# Substitutions in a minibinder against ribonuclease VapC

The target is ribonuclease VapC from Actinomycetes.

Target sequence: MTLAVVDASVLAAFYAVDDSRRARIAERLSIGDTLFAPAHLDVEIVSALRGMALGIPELDRIVPEALAHLARFPIRRMPLSPLLNRAWELRDNLTVYDAAYVALAERLNAVLVTCDAKLANASGPECTFEQIA

Starting binder sequence: NEFLEEIDEEVAELRKLIAEYEEGDEELEEEAKEEFEEELEEEEEELSEEEEEELYEEILFEKRKRSFPELYRDWAEGLDQIDEVVRRNRRRQ

Structure prediction before any mutation:
Amino acid sequence: MTLAVVDASVLAAFYAVDDSRRARIAERLSIGDTLFAPAHLDVEIVSALRGMALGIPELDRIVPEALAHLARFPIRRMPLSPLLNRAWELRDNLTVYDAAYVALAERLNAVLVTCDAKLANASGPECTFEQIA
Amino acid sequence: NEFLEEIDEEVAELRKLIAEYEEGDEELEEEAKEEFEEELEEEEEELSEEEEEELYEEILFEKRKRSFPELYRDWAEGLDQIDEVVRRNRRRQ
Repeated sequence: MTLAVVDASVLAAFYAVDDSRRARIAERLSIGDTLFAPAHLDVEIVSALRGMALGIPELDRIVPEALAHLARFPIRRMPLSPLLNRAWELRDNLTVYDAAYVALAERLNAVLVTCDAKLANASGPECTFEQIA
Repeated sequence: NEFLEEIDEEVAELRKLIAEYEEGDEELEEEAKEEFEEELEEEEEELSEEEEEELYEEILFEKRKRSFPELYRDWAEGLDQIDEVVRRNRRRQ
């Protein structure tokens, strides 16, 4: 069993309607790794689902249940304050939101699992990425 | 609207899935409490209140992690059904 950081793109895709990556995400999350994310993950998922649900009435109806599911999701939510200095160092290459995931993955020596190709290919991070495409 | 009514029916199935998992979670909490008490009795050093909470939460987290894979897969299957409703509706358009 290894340690993995999961970013918002993975969970947003998992909860989205009509996303071809859903099965691969479910399989990846089920392999028994201990999963981590910075504490802002949950708010990012709410924000992503809100954005996706604009104009998609079926998703708008799913979201309350998806949030109930997310609340029980076995991810260790980690405090942000230890991550701030490293996130600042990465500010020229990444959004601060993404930099927090990178900082956590570096701190834990964990793989960072993401659906975001731009993040997975960014300069600056010293962690290993696992991209789900 | 017939489409949205079909969506609401599938969402109700997701709600039932969550409720069923919550019932199973109560059993996991009891198991974690029992294991916690056994671990605490075996502990040679006295633990602070904070350390005791951390031990319990670690035990409970590991039990939830082990049982949650079914919820991932069942949720994904539930969303697959919603995708099918959407596809049927598009064919009617």

Every structure and outcome here is a computed prediction, and none comes from measurement.

1. F68D/Y72I is predicted to bind about as well as the starting design, which remains the template. On the binder's second helix, Phe68 lies against the target's Arg72, Phe73 and Pro74, whereas aspartate keeps only Pro74. Replacing binder Tyr72 with isoleucine gives up target Ser30 but adds Phe14, Ala26 and Pro74. A loss at one position may offset a gain at the other.

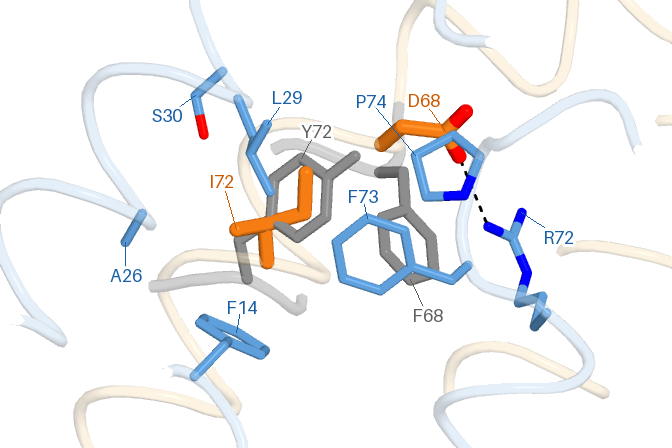
F68D and Y72I, with old side chains in gray, new ones in orange, and target residues including Phe14, Leu29, Phe73 and Pro74 in blue. Throughout, dashed lines are the polar contacts of just the one model drawn; the text goes by what most predictions agree on, which may be fewer bonds.

2. W75F is expected to be a stronger binder and becomes the template. The smaller ring, on the second helix, keeps tryptophan's contacts with target Tyr15, Glu65, Ala66 and His69 and lets go of Phe14. Binder Leu14 also comes to rest against target Glu65, so the reduced bulk may let the first helix settle more closely.

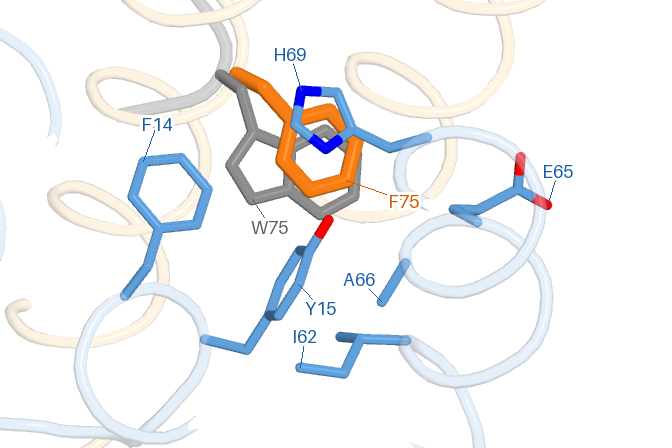
W75F among target Phe14, Tyr15, Glu65, Ala66 and His69.

3. With F3E/L4V, predicted affinity falls, and the mutant is dropped. At the start of the first helix, binder Phe3 covers target Ile56 and Glu58, while glutamate finds no lasting partner. Shortening binder Leu4 to valine retains target Arg61 but loses Glu58. Further away, the salt bridge from binder Arg90 to target Asp18 disappears. Thinner packing and a new negative charge near an acidic target residue are both plausible causes.

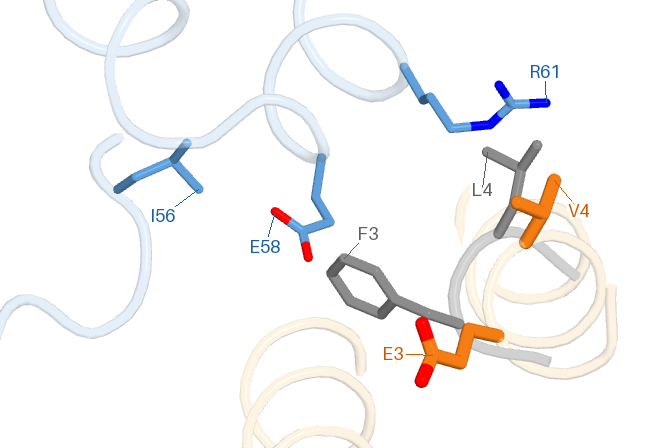
F3E and L4V beside target Ile56, Glu58 and Arg61.

4. I7W/I82F is predicted to bind far worse, so the template stays. In the template, binder Ile7 on the first helix touches target Arg61, and binder Ile82 on the second touches target Ile62. The mutant cannot be placed on the target reliably, leaving no new contacts to explain the result. One or both aromatic rings may simply be too large.

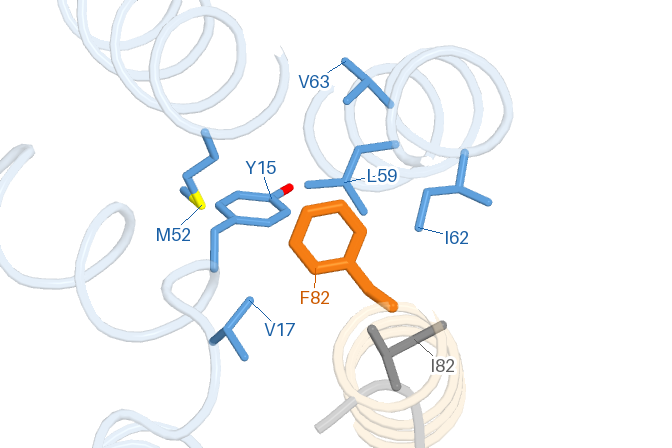
I82F with nearby target residues including Tyr15, Val17, Leu59 and Ile62.

5. F61E/K65S is expected to be a much weaker binder and is set aside. On the second helix, binder Phe61 rests on target Pro74 and Arg76, and binder Lys65 hydrogen-bonds to target Thr34 and the backbone of Gly32. Serine holds neither bond. The new glutamate pairs with target Arg76, but binder Glu58 loses its own salt bridge to that residue. The mutant thus appears to surrender packing and hydrogen bonds while merely relocating a charge pair.

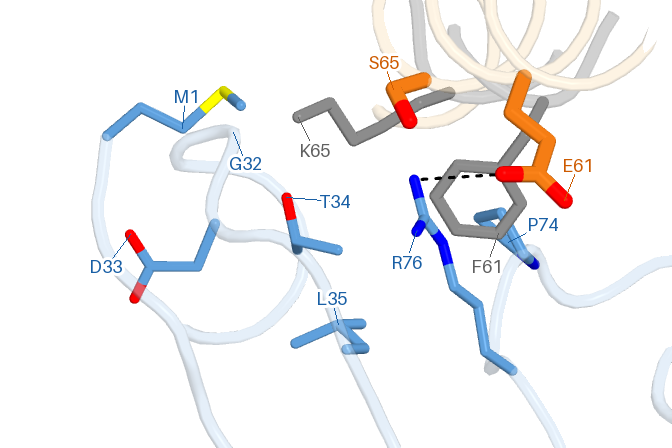
F61E and K65S near target Gly32, Thr34, Pro74 and Arg76.

6. For F68R/Y72V, predicted affinity rises, and both substitutions enter the template. Binder Arg68 still lies against target Phe73 and Pro74, and trades the phenylalanine's contacts with His69 and Arg72 for Leu35. It also forms a salt bridge with target Asp33 and hydrogen bonds to the backbone of Leu29, Ile31, Asp33 and Pro74. Arginine suits such a site because its long stem can pack while its tip donates hydrogen bonds to exposed carbonyls. Binder Val72 keeps target Leu29 and Phe73, loses Ser30, and adds Phe14 and Ala26. The polar network is a likely contributor, though this mutant cannot separate the two substitutions.

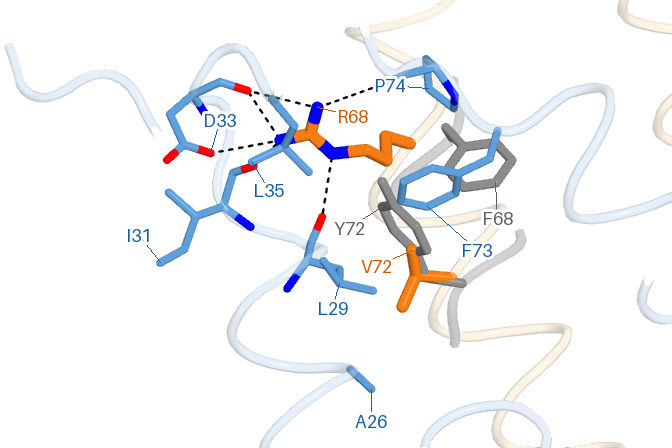
F68R and Y72V with target Ala26, Leu29, Ile31, Asp33, Phe73 and Pro74.

7. L4I/P69G is predicted to bind worse and is not kept. Isoleucine at binder position 4 touches target Arg61 just as leucine does. On the second helix, binder Pro69 sits against target Ser30, which glycine only grazes, and binder Ile7 and Val86 both lose touch with target Glu58. Glycine's flexibility could loosen the backbone beside binder Arg68, but the altered branching at position 4 may also matter.

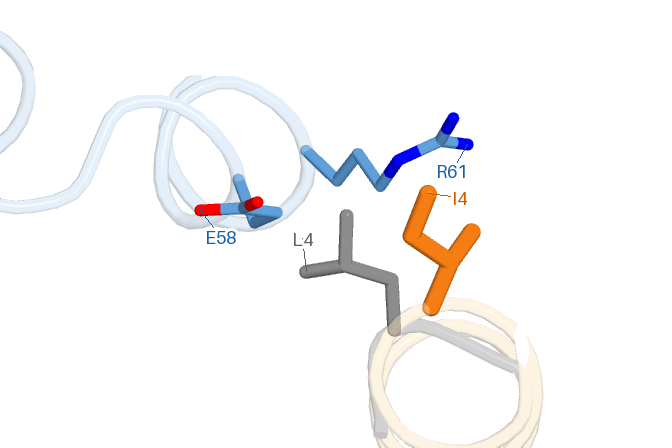
L4I next to target Glu58 and Arg61.

8. Predicted affinity falls sharply with L14H/F75M, and the template is unchanged. Binder Leu14 leans on target Glu65, whereas histidine hardly reaches it. Methionine at binder position 75 also loses target Glu65, although it keeps Tyr15, Ala66 and His69 and picks up Phe14. Along the first helix, binder Ile7, Val11 and Ile18 lose contact with target Glu58, Ile62 and Ala68, respectively. This suggests that the leucine, the phenylalanine or both help seat that helix.

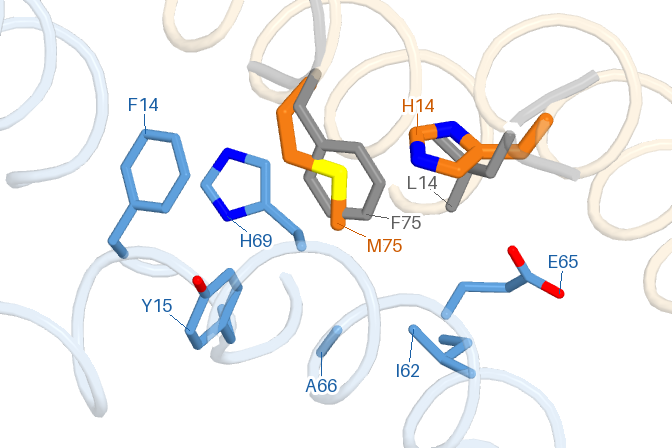
L14H and F75M among target Phe14, Tyr15, Glu65, Ala66 and His69.

9. E22D/L71F is predicted to bind better and is carried forward. On the second helix, binder Phe71 preserves leucine's backbone hydrogen bond to target His69 and its packing with His69, Arg72 and Phe73, then extends to Pro74. On the first helix, binder Asp22 keeps the salt bridge to target Arg72 without glutamate's packing. Binder Ile18 now touches that arginine, while binder Asp25 loses its salt bridge to it. The broader ring may cover this surface more fully, although neither substitution is tested alone.

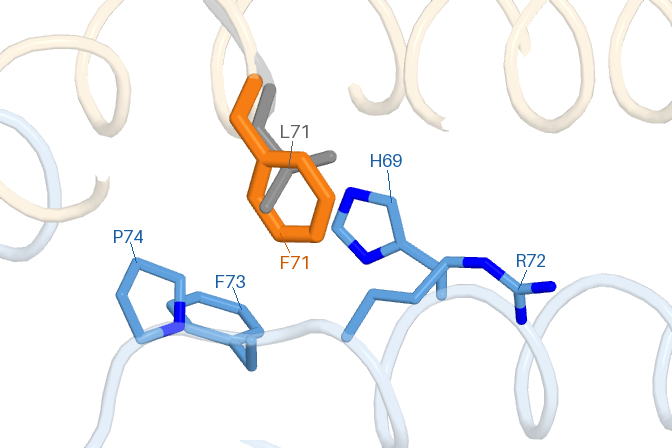
L71F beside target His69, Arg72, Phe73 and Pro74.

10. Y21Q leaves predicted affinity about level, and the template keeps its tyrosine. Binder Tyr21, on the first helix, lies along target Arg72, while glutamine only brushes that residue and His69. Binder Ile18 also loses the arginine, but binder Asp25 regains its salt bridge there, which may compensate.

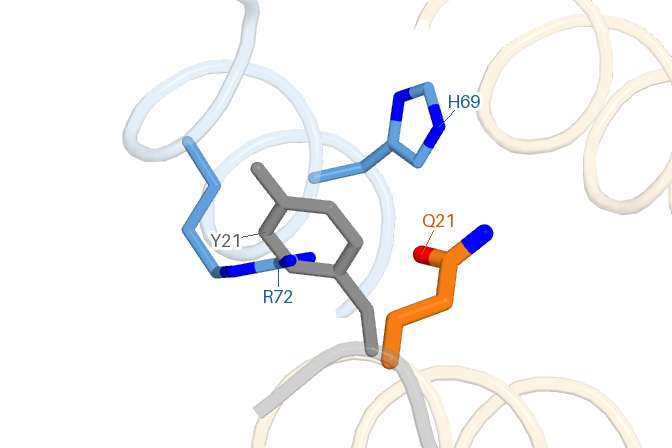
Y21Q near target His69 and Arg72.

11. E13K is expected to bind much like the template and is not adopted. Neither glutamate nor lysine at this first-helix position makes a persistent contact with the target, which probably explains why reversing the charge matters so little.

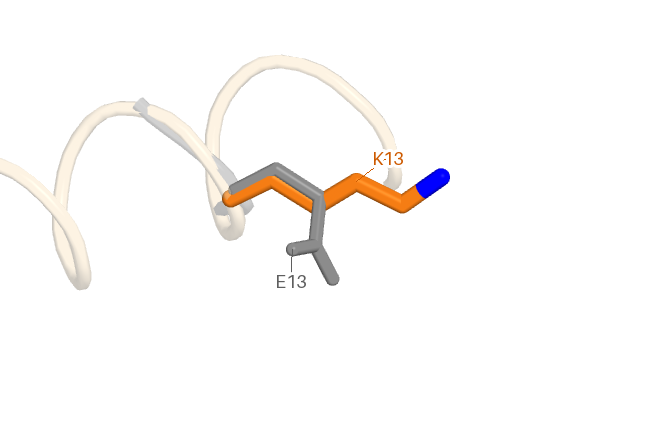
E13K, with no target residue close enough to be drawn.

12. With E26A, predicted affinity is essentially unchanged, and the template stays. Binder Glu26, also on the first helix, has no stable partner on the target, and neither does alanine. Trimming this side chain appears to take nothing from the interface.

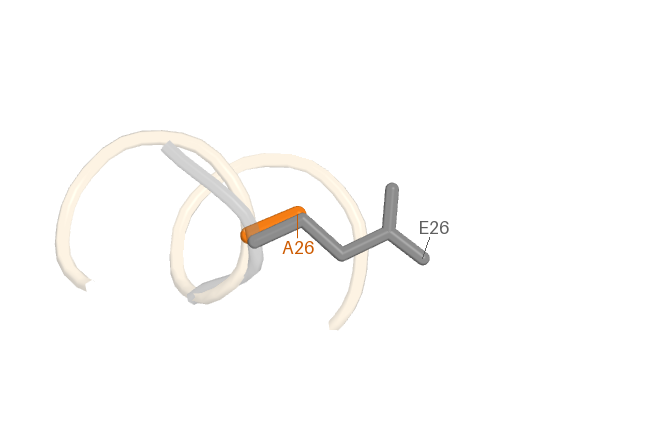
E26A, with no target residue near enough to appear.

13. I7L/Q81E is predicted to bind about equally well and is not carried forward. Leucine at binder position 7 keeps isoleucine's contact with target Arg61 and adds Glu58, with no evident benefit. Binder position 81, on the second helix, does not engage the target steadily as either residue. Position 7 seems to tolerate a differently branched side chain of the same size.

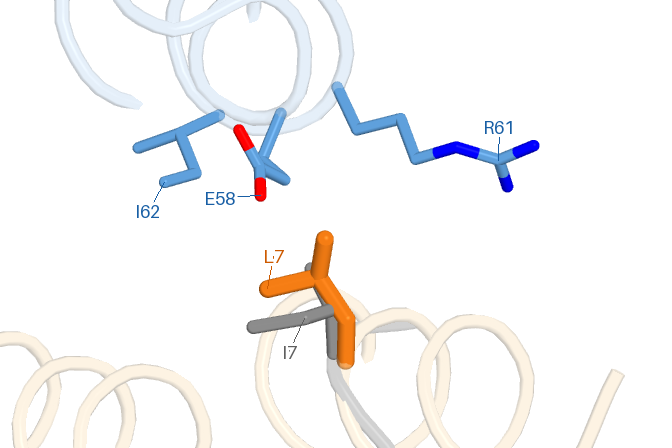
I7L alongside target Glu58, Arg61 and Ile62.

14. F61T/R68I is expected to be a far weaker binder and is discarded. Binder Phe61 spans target Thr34, Pro74, Ile75 and Arg76, whereas threonine makes only glancing contact with Arg76. Isoleucine at binder position 68 has neither arginine's charge nor its side-chain hydrogen-bond donors, and retains only packing with target Pro74. The salt bridge from binder Glu58 to target Arg76 also goes, and binder Phe71 and Val72 lose some packing. Both substitutions remove contacts, so they probably share the cost.

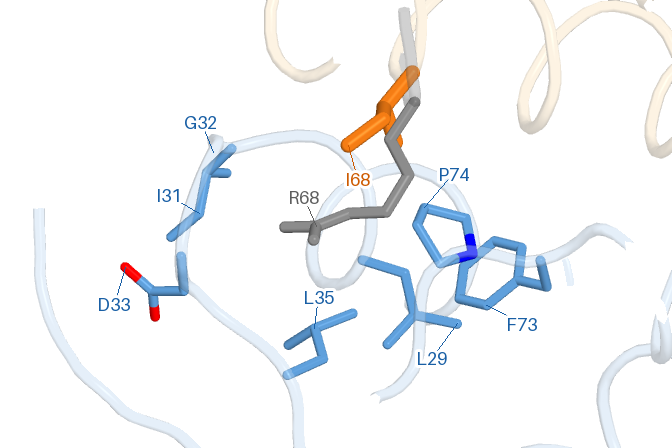
R68I with target residues including Leu29, Ile31, Asp33 and Pro74.

15. Y21F makes little difference to predicted affinity, so the template is retained. Without the hydroxyl, the ring at binder position 21 rests on target His69 instead of Arg72. Together with the glutamine mutant, this suggests that the interface depends little on this tyrosine.

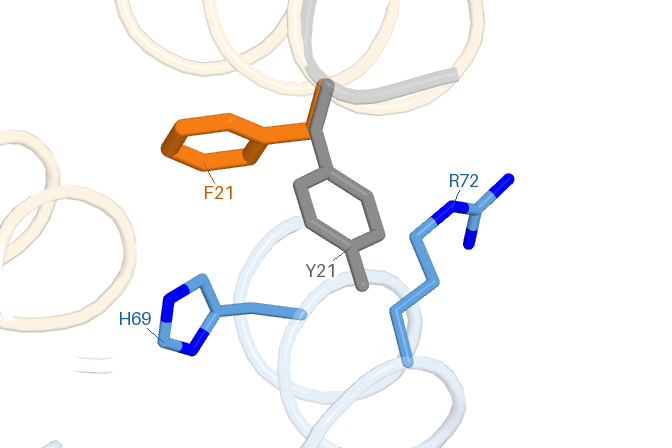
Y21F near target His69 and Arg72.

16. V72K is predicted to bind far worse, and valine stays. Binder Val72 nestles among target Phe14, Ala26, Leu29 and Phe73, while lysine keeps only Ala26 and the binder shifts on the target. Binder Arg68 loses its salt bridge to target Asp33 and its hydrogen bond to the Ile31 backbone, and binder Lys65 no longer packs against target Thr34. A long, charged side chain is probably too costly to bury in this hydrophobic patch, and its displacement seems to disturb the neighboring polar contacts.

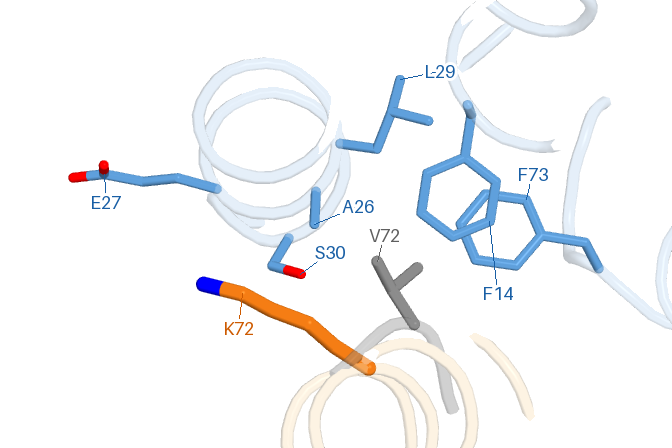
V72K among target Phe14, Ala26, Leu29, Ser30 and Phe73.

The best design overall carries E22D/F68R/L71F/Y72V/W75F. It is predicted to bind far better than the starting design, and its interface is modelled with confidence.

Final binder sequence: NEFLEEIDEEVAELRKLIAEYDEGDEELEEEAKEEFEEELEEEEEELSEEEEEELYEEILFEKRKRSRPEFVRDFAEGLDQIDEVVRRNRRRQ

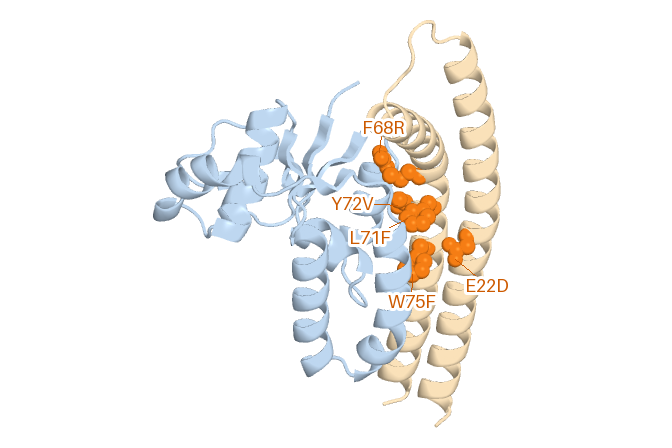
The whole final complex, with the target in pale blue, the binder in pale orange and side chains that differ from the start as orange spheres.

Against this target, the predictions favor a second helix with a well-fitted hydrophobic center. The clearest evidence comes from single substitutions: phenylalanine is preferred to tryptophan at binder position 75, facing target Tyr15 and His69, and valine is strongly preferred to lysine at binder position 72, facing target Phe14, Leu29 and Phe73. Paired substitutions give less direct support to binder Arg68 for the target loop around Asp33, binder Phe61 and Phe71 for the surface around target Pro74, and binder Lys65 for target Thr34.

On the first helix, the predictions favor nonpolar side chains at binder positions 3, 4, 7 and 14, along the target helix bearing Glu58, Arg61 and Glu65. Complementary charges complete the modelled interface, with binder acids facing target Arg22, Arg61, Arg72 and Arg76, and binder arginines facing target Asp18 and Glu65. Binder positions 13, 21, 26 and 81 tolerate the substitutions tried.

The predictions argue most directly against lysine at binder position 72. They also disfavor enlarging positions 7 and 82 together, and mutants that combine another substitution with the loss of binder Phe3, Phe61, Pro69 or Phe75.